# Nanobody substitutions against a DUF1902 domain-containing protein

The target was a DUF1902 domain-containing protein from Alphaproteobacteria.

Target sequence: MAEDFYVKAIWDPEAGVWCSESNIVGLVLETATLGEFENLARHFAPELLAENVGVHGAIPVRFEAAGGFDVIAA

Starting nanobody, numbered sequentially along the chain: QVQLVESGGGMVQPGGSLRLSCAASGFPFRDYFLSWVRRAPGKGPEWVSTIFRHSGRTNYADSVKGRFTISRDNAKNTLYLQMNSLKPEDTALYYCAASDNGYLPSHWGQGTQVTVSS

Structure prediction before any mutation:
């Protein structure tokens, strides 16, 4: 494998969404929850790897997430 | 009735600049990822750039990075591509496209021709 593929979910507090950063060409995501983010990344990455990068088969993809949250303490 | 209408194409000498526009209607523009895709003569479609729907993040193909700038104006429902330092290899029909997550475009324009020749 000539490349290590990754998908990073970055929380944007102003927009209220998790945003993608990835070296998988075409993988662009904005989701309200991290769970939805991972589900969509897993759904679309195979097609984009095959179509835009030209790789096939079992491809390891590193997943990272960076963000925070606010809480209200009663 | 969804519409995406590109404009601003034309003929320009190498090293020149052009600004493409894409006027959108019939869908909630601010909620879509927007992309430019180009098709050179005799070649398949080549992704050029994408701008995110809410965060405003931008991505570019390596072949245009540093020369092209994508932007959007949600108040005018318009997508832009500023193209500087144009090269003959940038000659293509440029399409704007709108998509939801995963970059599977649901709406496409008709294209605007950019020709770079001496």

All structures and effects on binding described here were computational predictions, and none was measured.

## Design 1: Tyr103Pro

Tyr103Pro, in CDR3, was predicted to be helpful. The tyrosine had rested against Gly26 in a target loop, whereas proline lay against target Leu29, Phe44 and Leu48. Its compact, nonpolar ring probably suited this hydrophobic patch between strand and helix. Binder Thr50 also reached target Val28, although binder Asn101 lost its contacts with target Leu29, Glu30 and Leu40. This design became the parent sequence.

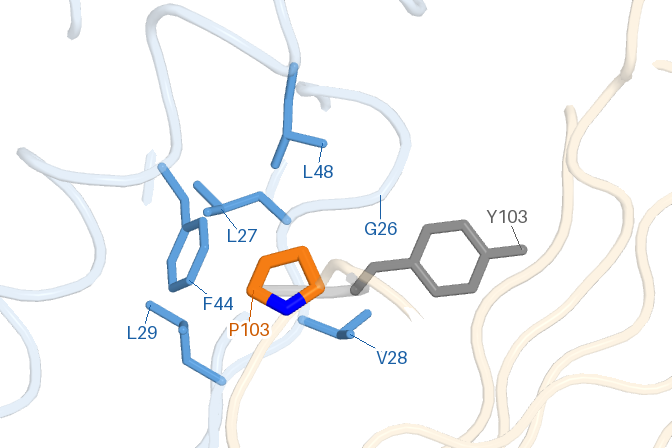
Tyr103Pro, with the old side chain in gray, the new one in orange and target residues, including Gly26, Leu29, Phe44 and Leu48, in blue. Throughout, dashed lines are the polar contacts of just the one model drawn; the description keeps to bonds found in a majority of the models.

## Design 2: Phe52Leu, His54Tyr, Asn101Gln and Pro103Tyr

Together, Phe52Leu and His54Tyr in CDR2 and Asn101Gln and Pro103Tyr in CDR3 were predicted to be very harmful. In the parent sequence, Phe52 had covered target Cys19, Val28 and Glu30, His54 had hydrogen-bonded to that glutamate, and Pro103 had occupied the hydrophobic patch. The altered nanobody could not be placed reliably on the target, and no single substitution could be blamed. None was kept.

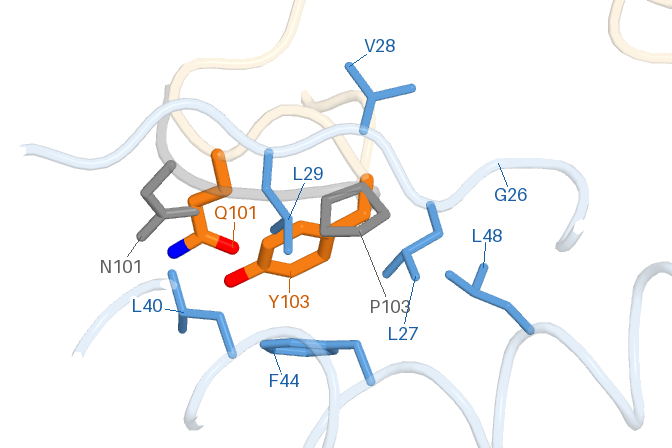
Pro103Tyr and Asn101Gln, shown with target residues including Leu29, Leu40, Phe44 and Leu48.

## Design 3: Asn101Gly

The CDR3 substitution Asn101Gly was predicted to be harmful and was dropped. Asn101 had no consistent target partner in this parent sequence, and glycine only grazed target Leu40. Nearby, binder Pro103 lost contact with target Leu29. Glycine allows many backbone conformations, so it may have loosened the loop that positioned the proline.

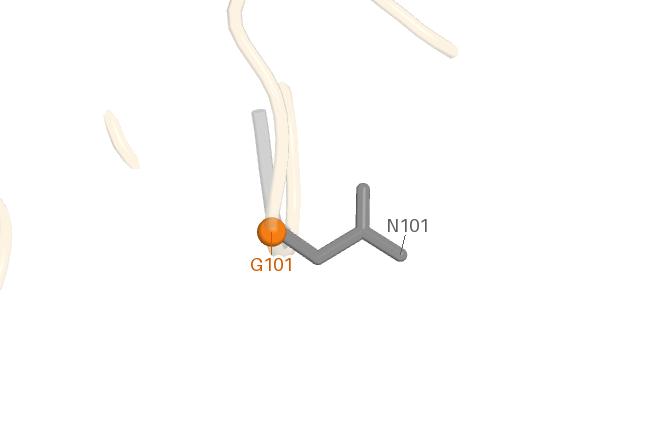
Asn101Gly, with no target residue near enough to be drawn.

## Design 4: Leu104His

A harmful effect was predicted for Leu104His in CDR3. Leucine had lain against target Phe44, while histidine formed a hydrogen bond to target Glu47. Binder Asn101 recovered contacts with target Leu29 and Glu30, but binder Trp47 left target Val25 and binder Pro103 left target Leu29. The new polar contact was probably a poor exchange for hydrophobic packing, and the parent sequence kept Leu104.

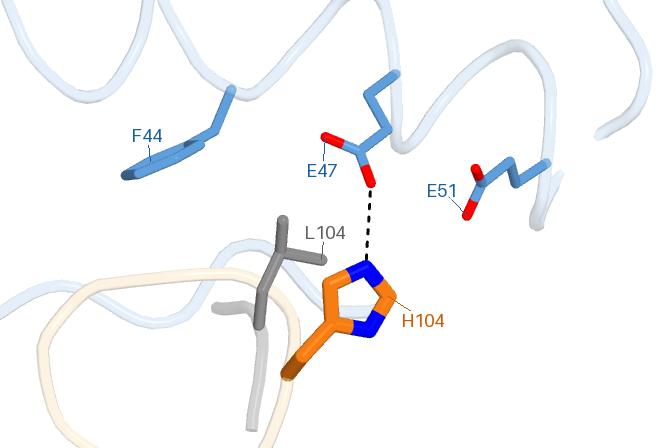
Leu104His beside target Phe44, Glu47 and Glu51.

## Design 5: Pro103Arg

Pro103Arg was predicted to be helpful and entered the parent sequence. Of proline's target partners, Leu29, Phe44 and Leu48, arginine retained only Phe44, and it formed no salt bridge. Binder Asn101, however, again met target Leu29 and Leu40 and hydrogen-bonded to the backbone of target Glu30.

Arginine may have offered a compromise, reaching target Phe44 as proline had while leaving Asn101 engaged as tyrosine had. That apparently outweighed losses elsewhere, including the contacts of binder Thr50 with target Val28 and binder Leu104 with target Phe44.

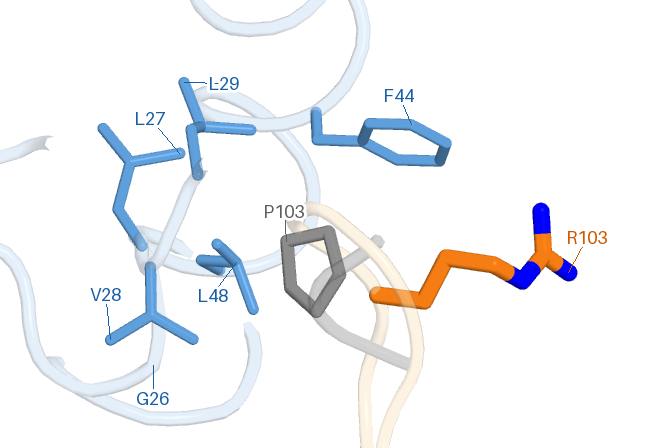
Pro103Arg with target Gly26 through Leu29, Phe44 and Leu48.

## Design 6: Phe33Leu

In CDR1, Phe33Leu was predicted to be very harmful. Phenylalanine had spanned target Val28, Leu29 and Glu30, and leucine no longer reached Glu30. Binder Phe52 also traded target Val28 for Ser20, and the hydrogen bonding between binder Arg53 and target Glu30 changed. In this pose, the broad aromatic ring may have supported the neighboring CDR2 contacts as well as its own. Phe33 stayed.

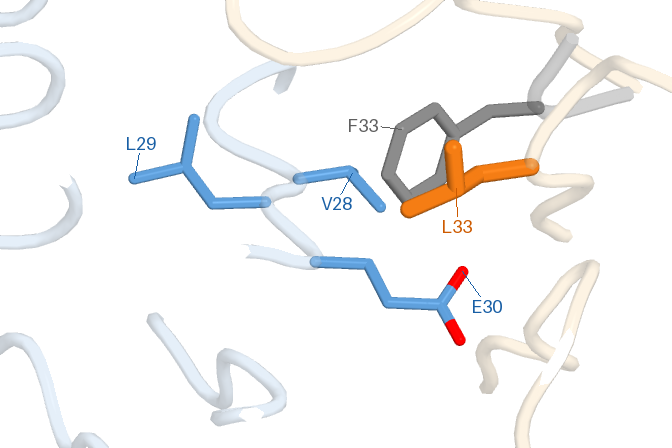
Phe33Leu next to target Val28, Leu29 and Glu30.

## Design 7: Gly102Pro

The prediction for Gly102Pro, in CDR3, was strongly harmful, and the glycine was retained. Gly102 had formed a main-chain hydrogen bond with the backbone of target Val28. Proline touched target Leu29 and Phe44 but lost that bond, plausibly because it lacks an amide hydrogen and restricts the backbone. Binder Arg53 and His54 also lost hydrogen bonding to target Glu30, and new contacts from binder Asn59 to target Ser20 and Glu21 did not compensate.

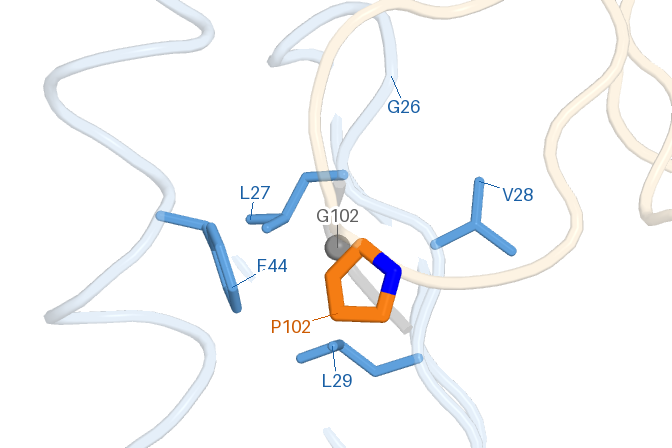
Gly102Pro with target Gly26 through Leu29 and Phe44.

## Design 8: Asn101Gly in the presence of Arg103

With arginine at position 103, Asn101Gly was predicted to be very harmful. Here the asparagine had been seated against target Leu29 and Leu40 and hydrogen-bonded to the Glu30 backbone, whereas glycine only brushed target Val28, Leu29 and Phe44. The penalty exceeded that in design 3, probably because the side chain now had contacts to lose. The parent sequence was unchanged.

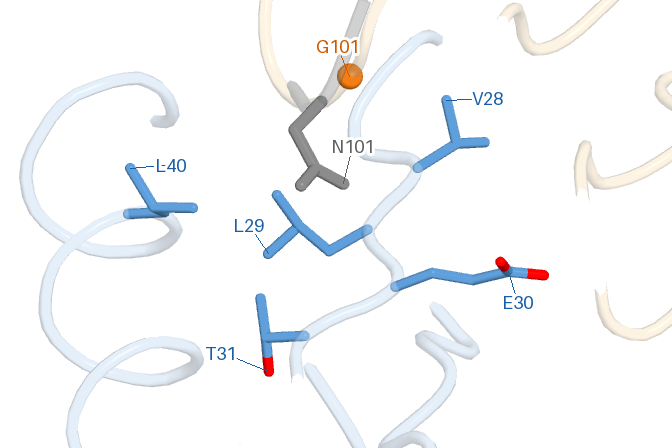
Asn101Gly with target Val28 through Thr31 and Leu40.

## Design 9: Phe33Tyr, Gly56Glu, Arg57Phe and Gly102Asp

The combination of Phe33Tyr, Gly56Glu, Arg57Phe and Gly102Asp, spread over all three CDRs, was predicted to be harmful and was not carried forward. In a shifted pose, binder Tyr33 hydrogen-bonded to target Glu30 but left Leu29, and binder Phe57 added target Ile10 to the existing Cys19 contact. Binder Glu56, however, brought a negative charge close to target Glu14, and Asp102 lacked glycine's backbone bond to target Val28. Repulsion and the missing bond were plausible costs, though neither was isolated.

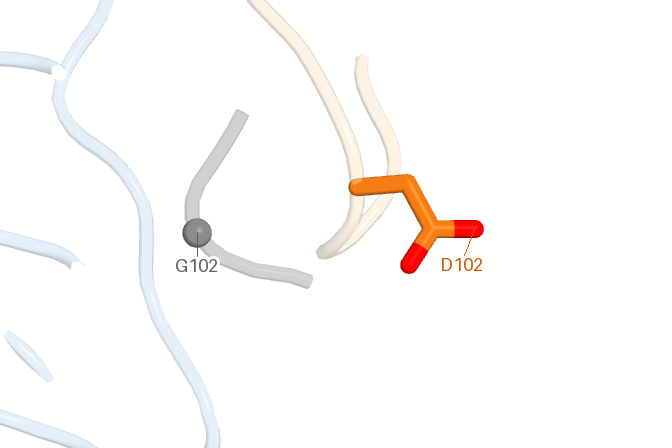
Gly102Asp, with the old binder overlaid on the new pose and no target residue close enough to show.

## Design 10: Pro105Leu

Pro105Leu, in CDR3, was predicted to be harmful, so the parent sequence kept proline. Neither residue made a persistent target contact, leaving no direct explanation. Elsewhere, binder Phe33 lost target Leu29, binder Arg53 lost its bond to the target Glu30 backbone, and binder Val37 replaced Trp47 against target Val25. Removing the proline may have acted indirectly through the shape of the loop.

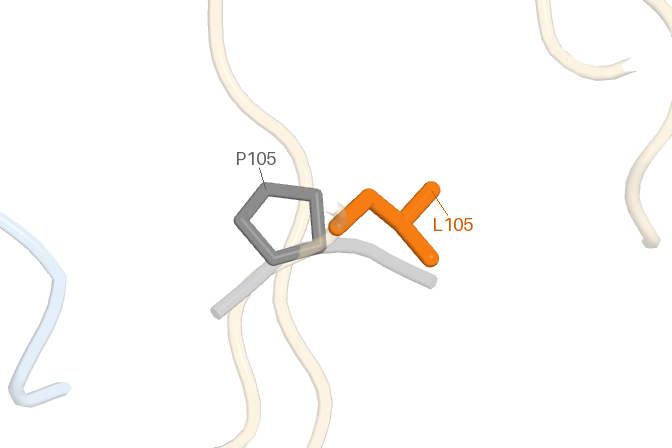
Pro105Leu, with no target residue within drawing range.

## Design 11: Phe52Ile, His54Arg, Ser55Arg and Arg57Ala

Changing CDR2 through Phe52Ile, His54Arg, Ser55Arg and Arg57Ala was predicted to be very harmful. Binder His54 and Ser55 had held target Glu30 through backbone and side-chain hydrogen bonds, while binder Phe52 and Arg57 had lain against target Cys19. No dependable pose emerged, and the set was discarded. Placing arginines near an acidic residue apparently could not replace this closely fitted arrangement, although the individual effects remained unknown.

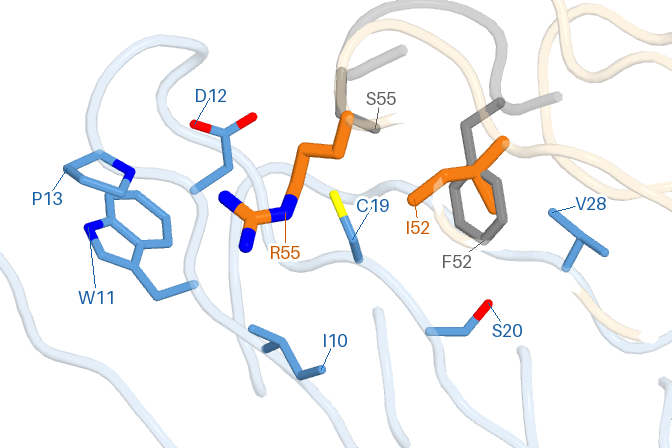
Ser55Arg and Phe52Ile with target residues including Ile10, Asp12, Cys19 and Val28.

## Design 12: Thr50Trp, Phe52Lys, Ser99Trp and Gly102Met

A very harmful outcome was predicted for Thr50Trp and Phe52Lys in CDR2 combined with Ser99Trp and Gly102Met in CDR3. All the original residues had bordered target Val28: Thr50 and Ser99 lightly, Phe52 through packing and Gly102 through its backbone bond. Added bulk and charge may have been hard to accommodate around this valine, but the modelled placement was too uncertain to show it. The parent sequence stood.

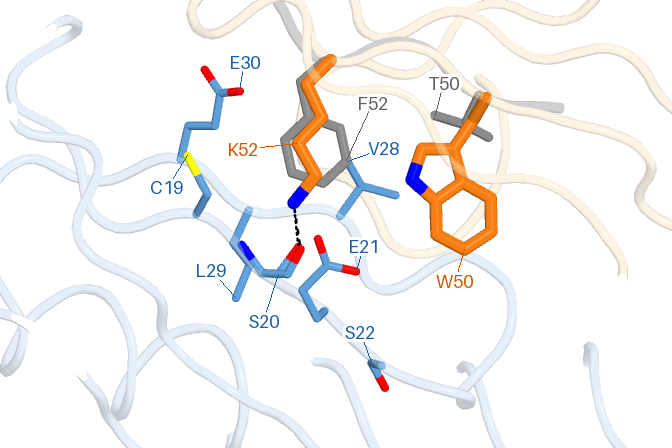
Phe52Lys and Thr50Trp with target Cys19 through Ser22 and Val28 through Glu30.

## Design 13: Phe33Val, Arg103Pro, Leu104Tyr and Pro105Leu

Phe33Val in CDR1, together with Arg103Pro, Leu104Tyr and Pro105Leu in CDR3, was predicted to be helpful. All four passed into the parent sequence.

The pose shifted. Binder Pro103 kept the contact with target Phe44 and added a main-chain hydrogen bond to the target Val28 backbone. Where Pro105 had been unengaged, Leu105 formed a similar bond with target Gly26 and lay against both Gly26 and Val28. Binder Tyr104 covered target Phe44 and Leu48, replacing leucine's contacts with Glu47, Leu48 and Glu51.

The smaller Val33 touched only target Val28. In the framework, Val37 and Pro45 met target Val25, while Trp47 moved from there to target Glu21. Backbone pairing and hydrophobic coverage probably favored this arrangement, but no substitution could be credited alone. Pro105Leu and a smaller residue at position 33 had each been predicted to be harmful by themselves, which suggested that their effects depended on their neighbors and the pose.

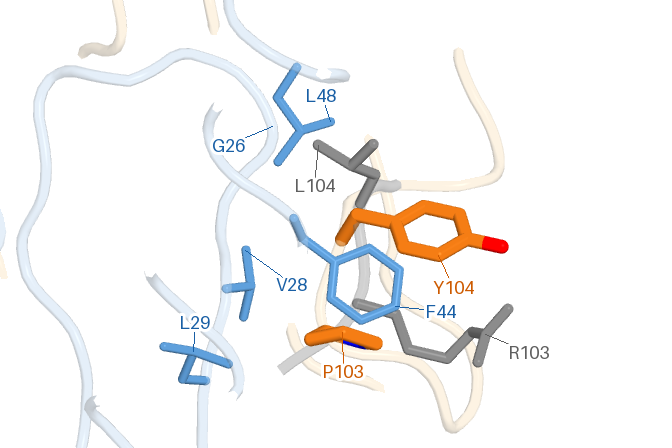
Leu104Tyr and Arg103Pro, with the old binder overlaid on the new pose, beside target Gly26, Val28, Leu29, Phe44 and Leu48.

## Design 14: Asn59Arg

Asn59Arg, in CDR2, was predicted to be harmless, with no clear gain, and was not adopted. Asparagine had touched target Glu21 and hydrogen-bonded to the target Ser20 backbone. Arginine gave up that bond for a salt bridge with Glu21 and a contact with target Ile10, while binder Trp47 lost target Ser22. The gains and losses seemed to cancel.

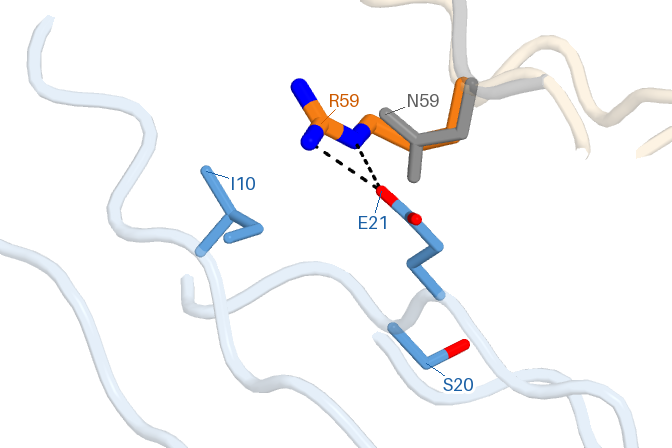
Asn59Arg beside target Ile10, Ser20 and Glu21.

## Design 15: Arg53Lys

The CDR2 substitution Arg53Lys was predicted to be harmless, leaving the design about level with the parent sequence. Arginine had formed a salt bridge with target Glu30, whereas lysine simply rested against it. That particular bridge therefore seemed dispensable when a long, positive side chain remained nearby. Arg53 was kept.

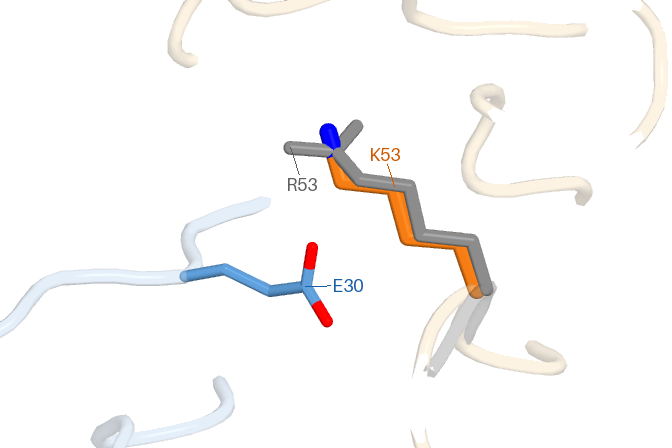
Arg53Lys next to target Glu30.

## Design 16: Val33Phe, Phe52Ser, His54Tyr and Tyr104Leu

Taken together, Val33Phe, Phe52Ser, His54Tyr and Tyr104Leu were predicted to be very harmful, and none was retained. The nanobody moved on the target. Its Phe33 again spanned target Val28 to Glu30, and its Tyr54 engaged Glu30 where histidine had touched target Ala15. Binder Ser52 hydrogen-bonded to Glu30 but gave up phenylalanine's coverage of target Cys19 and Ser20. Binder Leu104 lacked the contact with target Leu48, and framework Val37 and Pro45 left target Val25. The lost packing may have outweighed the added hydrogen bonds.

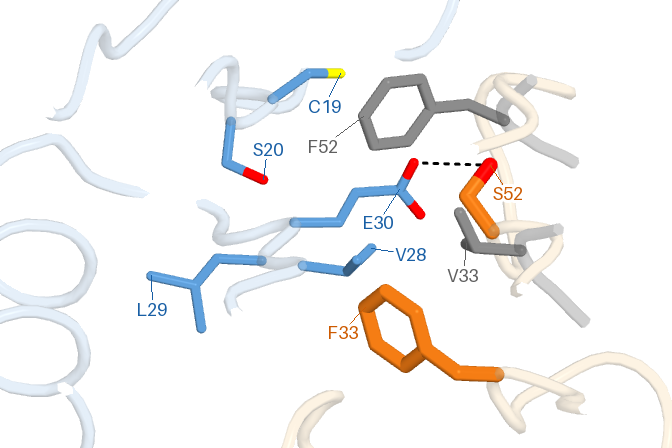
Phe52Ser and Val33Phe with target Cys19, Ser20 and Val28 through Glu30.

## Design 17: Leu105Glu

In CDR3, Leu105Glu was predicted to be harmful, and leucine stayed. Glutamate preserved both the backbone bond to target Gly26 and the packing against target Gly26 and Val28, so the contacts did not explain the result. One possible cost was partly removing a charged group from water beside a nonpolar valine.

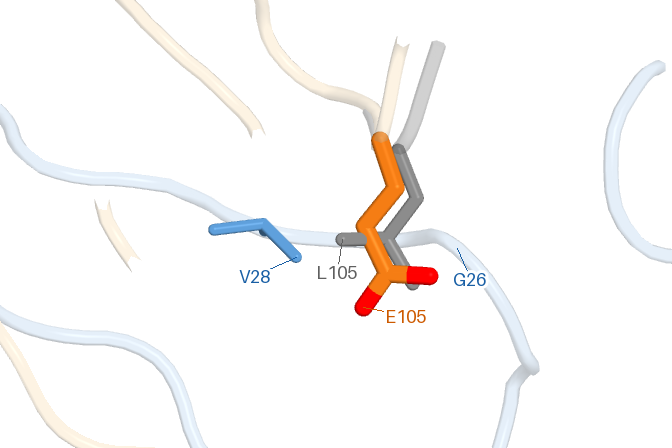
Leu105Glu beside target Gly26 and Val28.

## The final design: Phe33Val, Tyr103Pro, Leu104Tyr and Pro105Leu

Design 13 was the best overall. It was predicted to be far better than the starting nanobody, and its interface was modelled with confidence.

Final sequence: QVQLVESGGGMVQPGGSLRLSCAASGFPFRDYVLSWVRRAPGKGPEWVSTIFRHSGRTNYADSVKGRFTISRDNAKNTLYLQMNSLKPEDTALYYCAASDNGPYLSHWGQGTQVTVSS

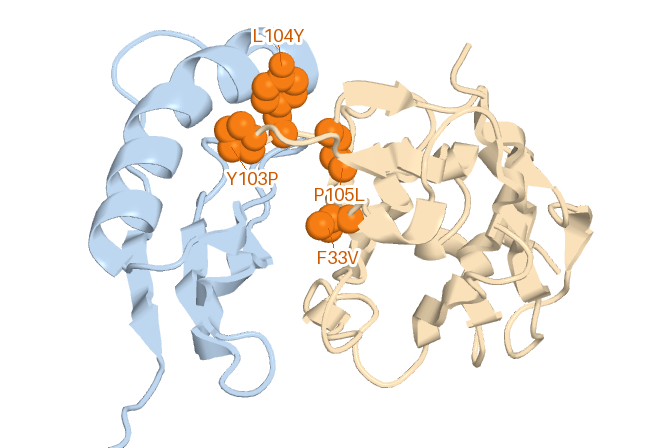
The whole final complex, with the target in pale blue, the binder in pale orange and the side chains that differ from the start as orange spheres.

## What the predictions favored

The predictions favored a CDR3 that paired with the backbone of target Gly26 and Val28 while covering the nearby hydrophobic surface. In the final pose, that meant proline at binder position 103 against target Phe44, an aromatic ring at 104 over target Phe44 and Leu48, and a nonpolar side chain at 105. Binder Val33 and Ser99 also met target Val28, while framework Val37 and Pro45 covered target Val25 and framework Trp47 lay on target Glu21 and Ser22. The four final substitutions were supported as a set.

In CDR2, the favored designs kept aromatic Phe52 over target Cys19 and Glu30. Every design that replaced it was predicted to be much worse, although it was never changed alone. Polar and basic residues surrounded it, with binder Arg53 at target Glu30, Ser55 and Arg57 at target Asp12, and Asn59 at target Ser20 and Glu21. Lysine at 53 and arginine at 59 were tolerated without benefit.

The predictions disfavored glutamate at binder position 105 in the final pose and, in the earlier arrangement, glycine at 101, proline at 102, histidine at 104 and a lone change to leucine at 33 or 105. Combined substitutions gave weaker grounds for avoiding bulk around target Val28 and negative charge near target Glu14. Overall, the predictions favored preserving backbone pairing and hydrophobic packing over trading either for a side-chain hydrogen bond.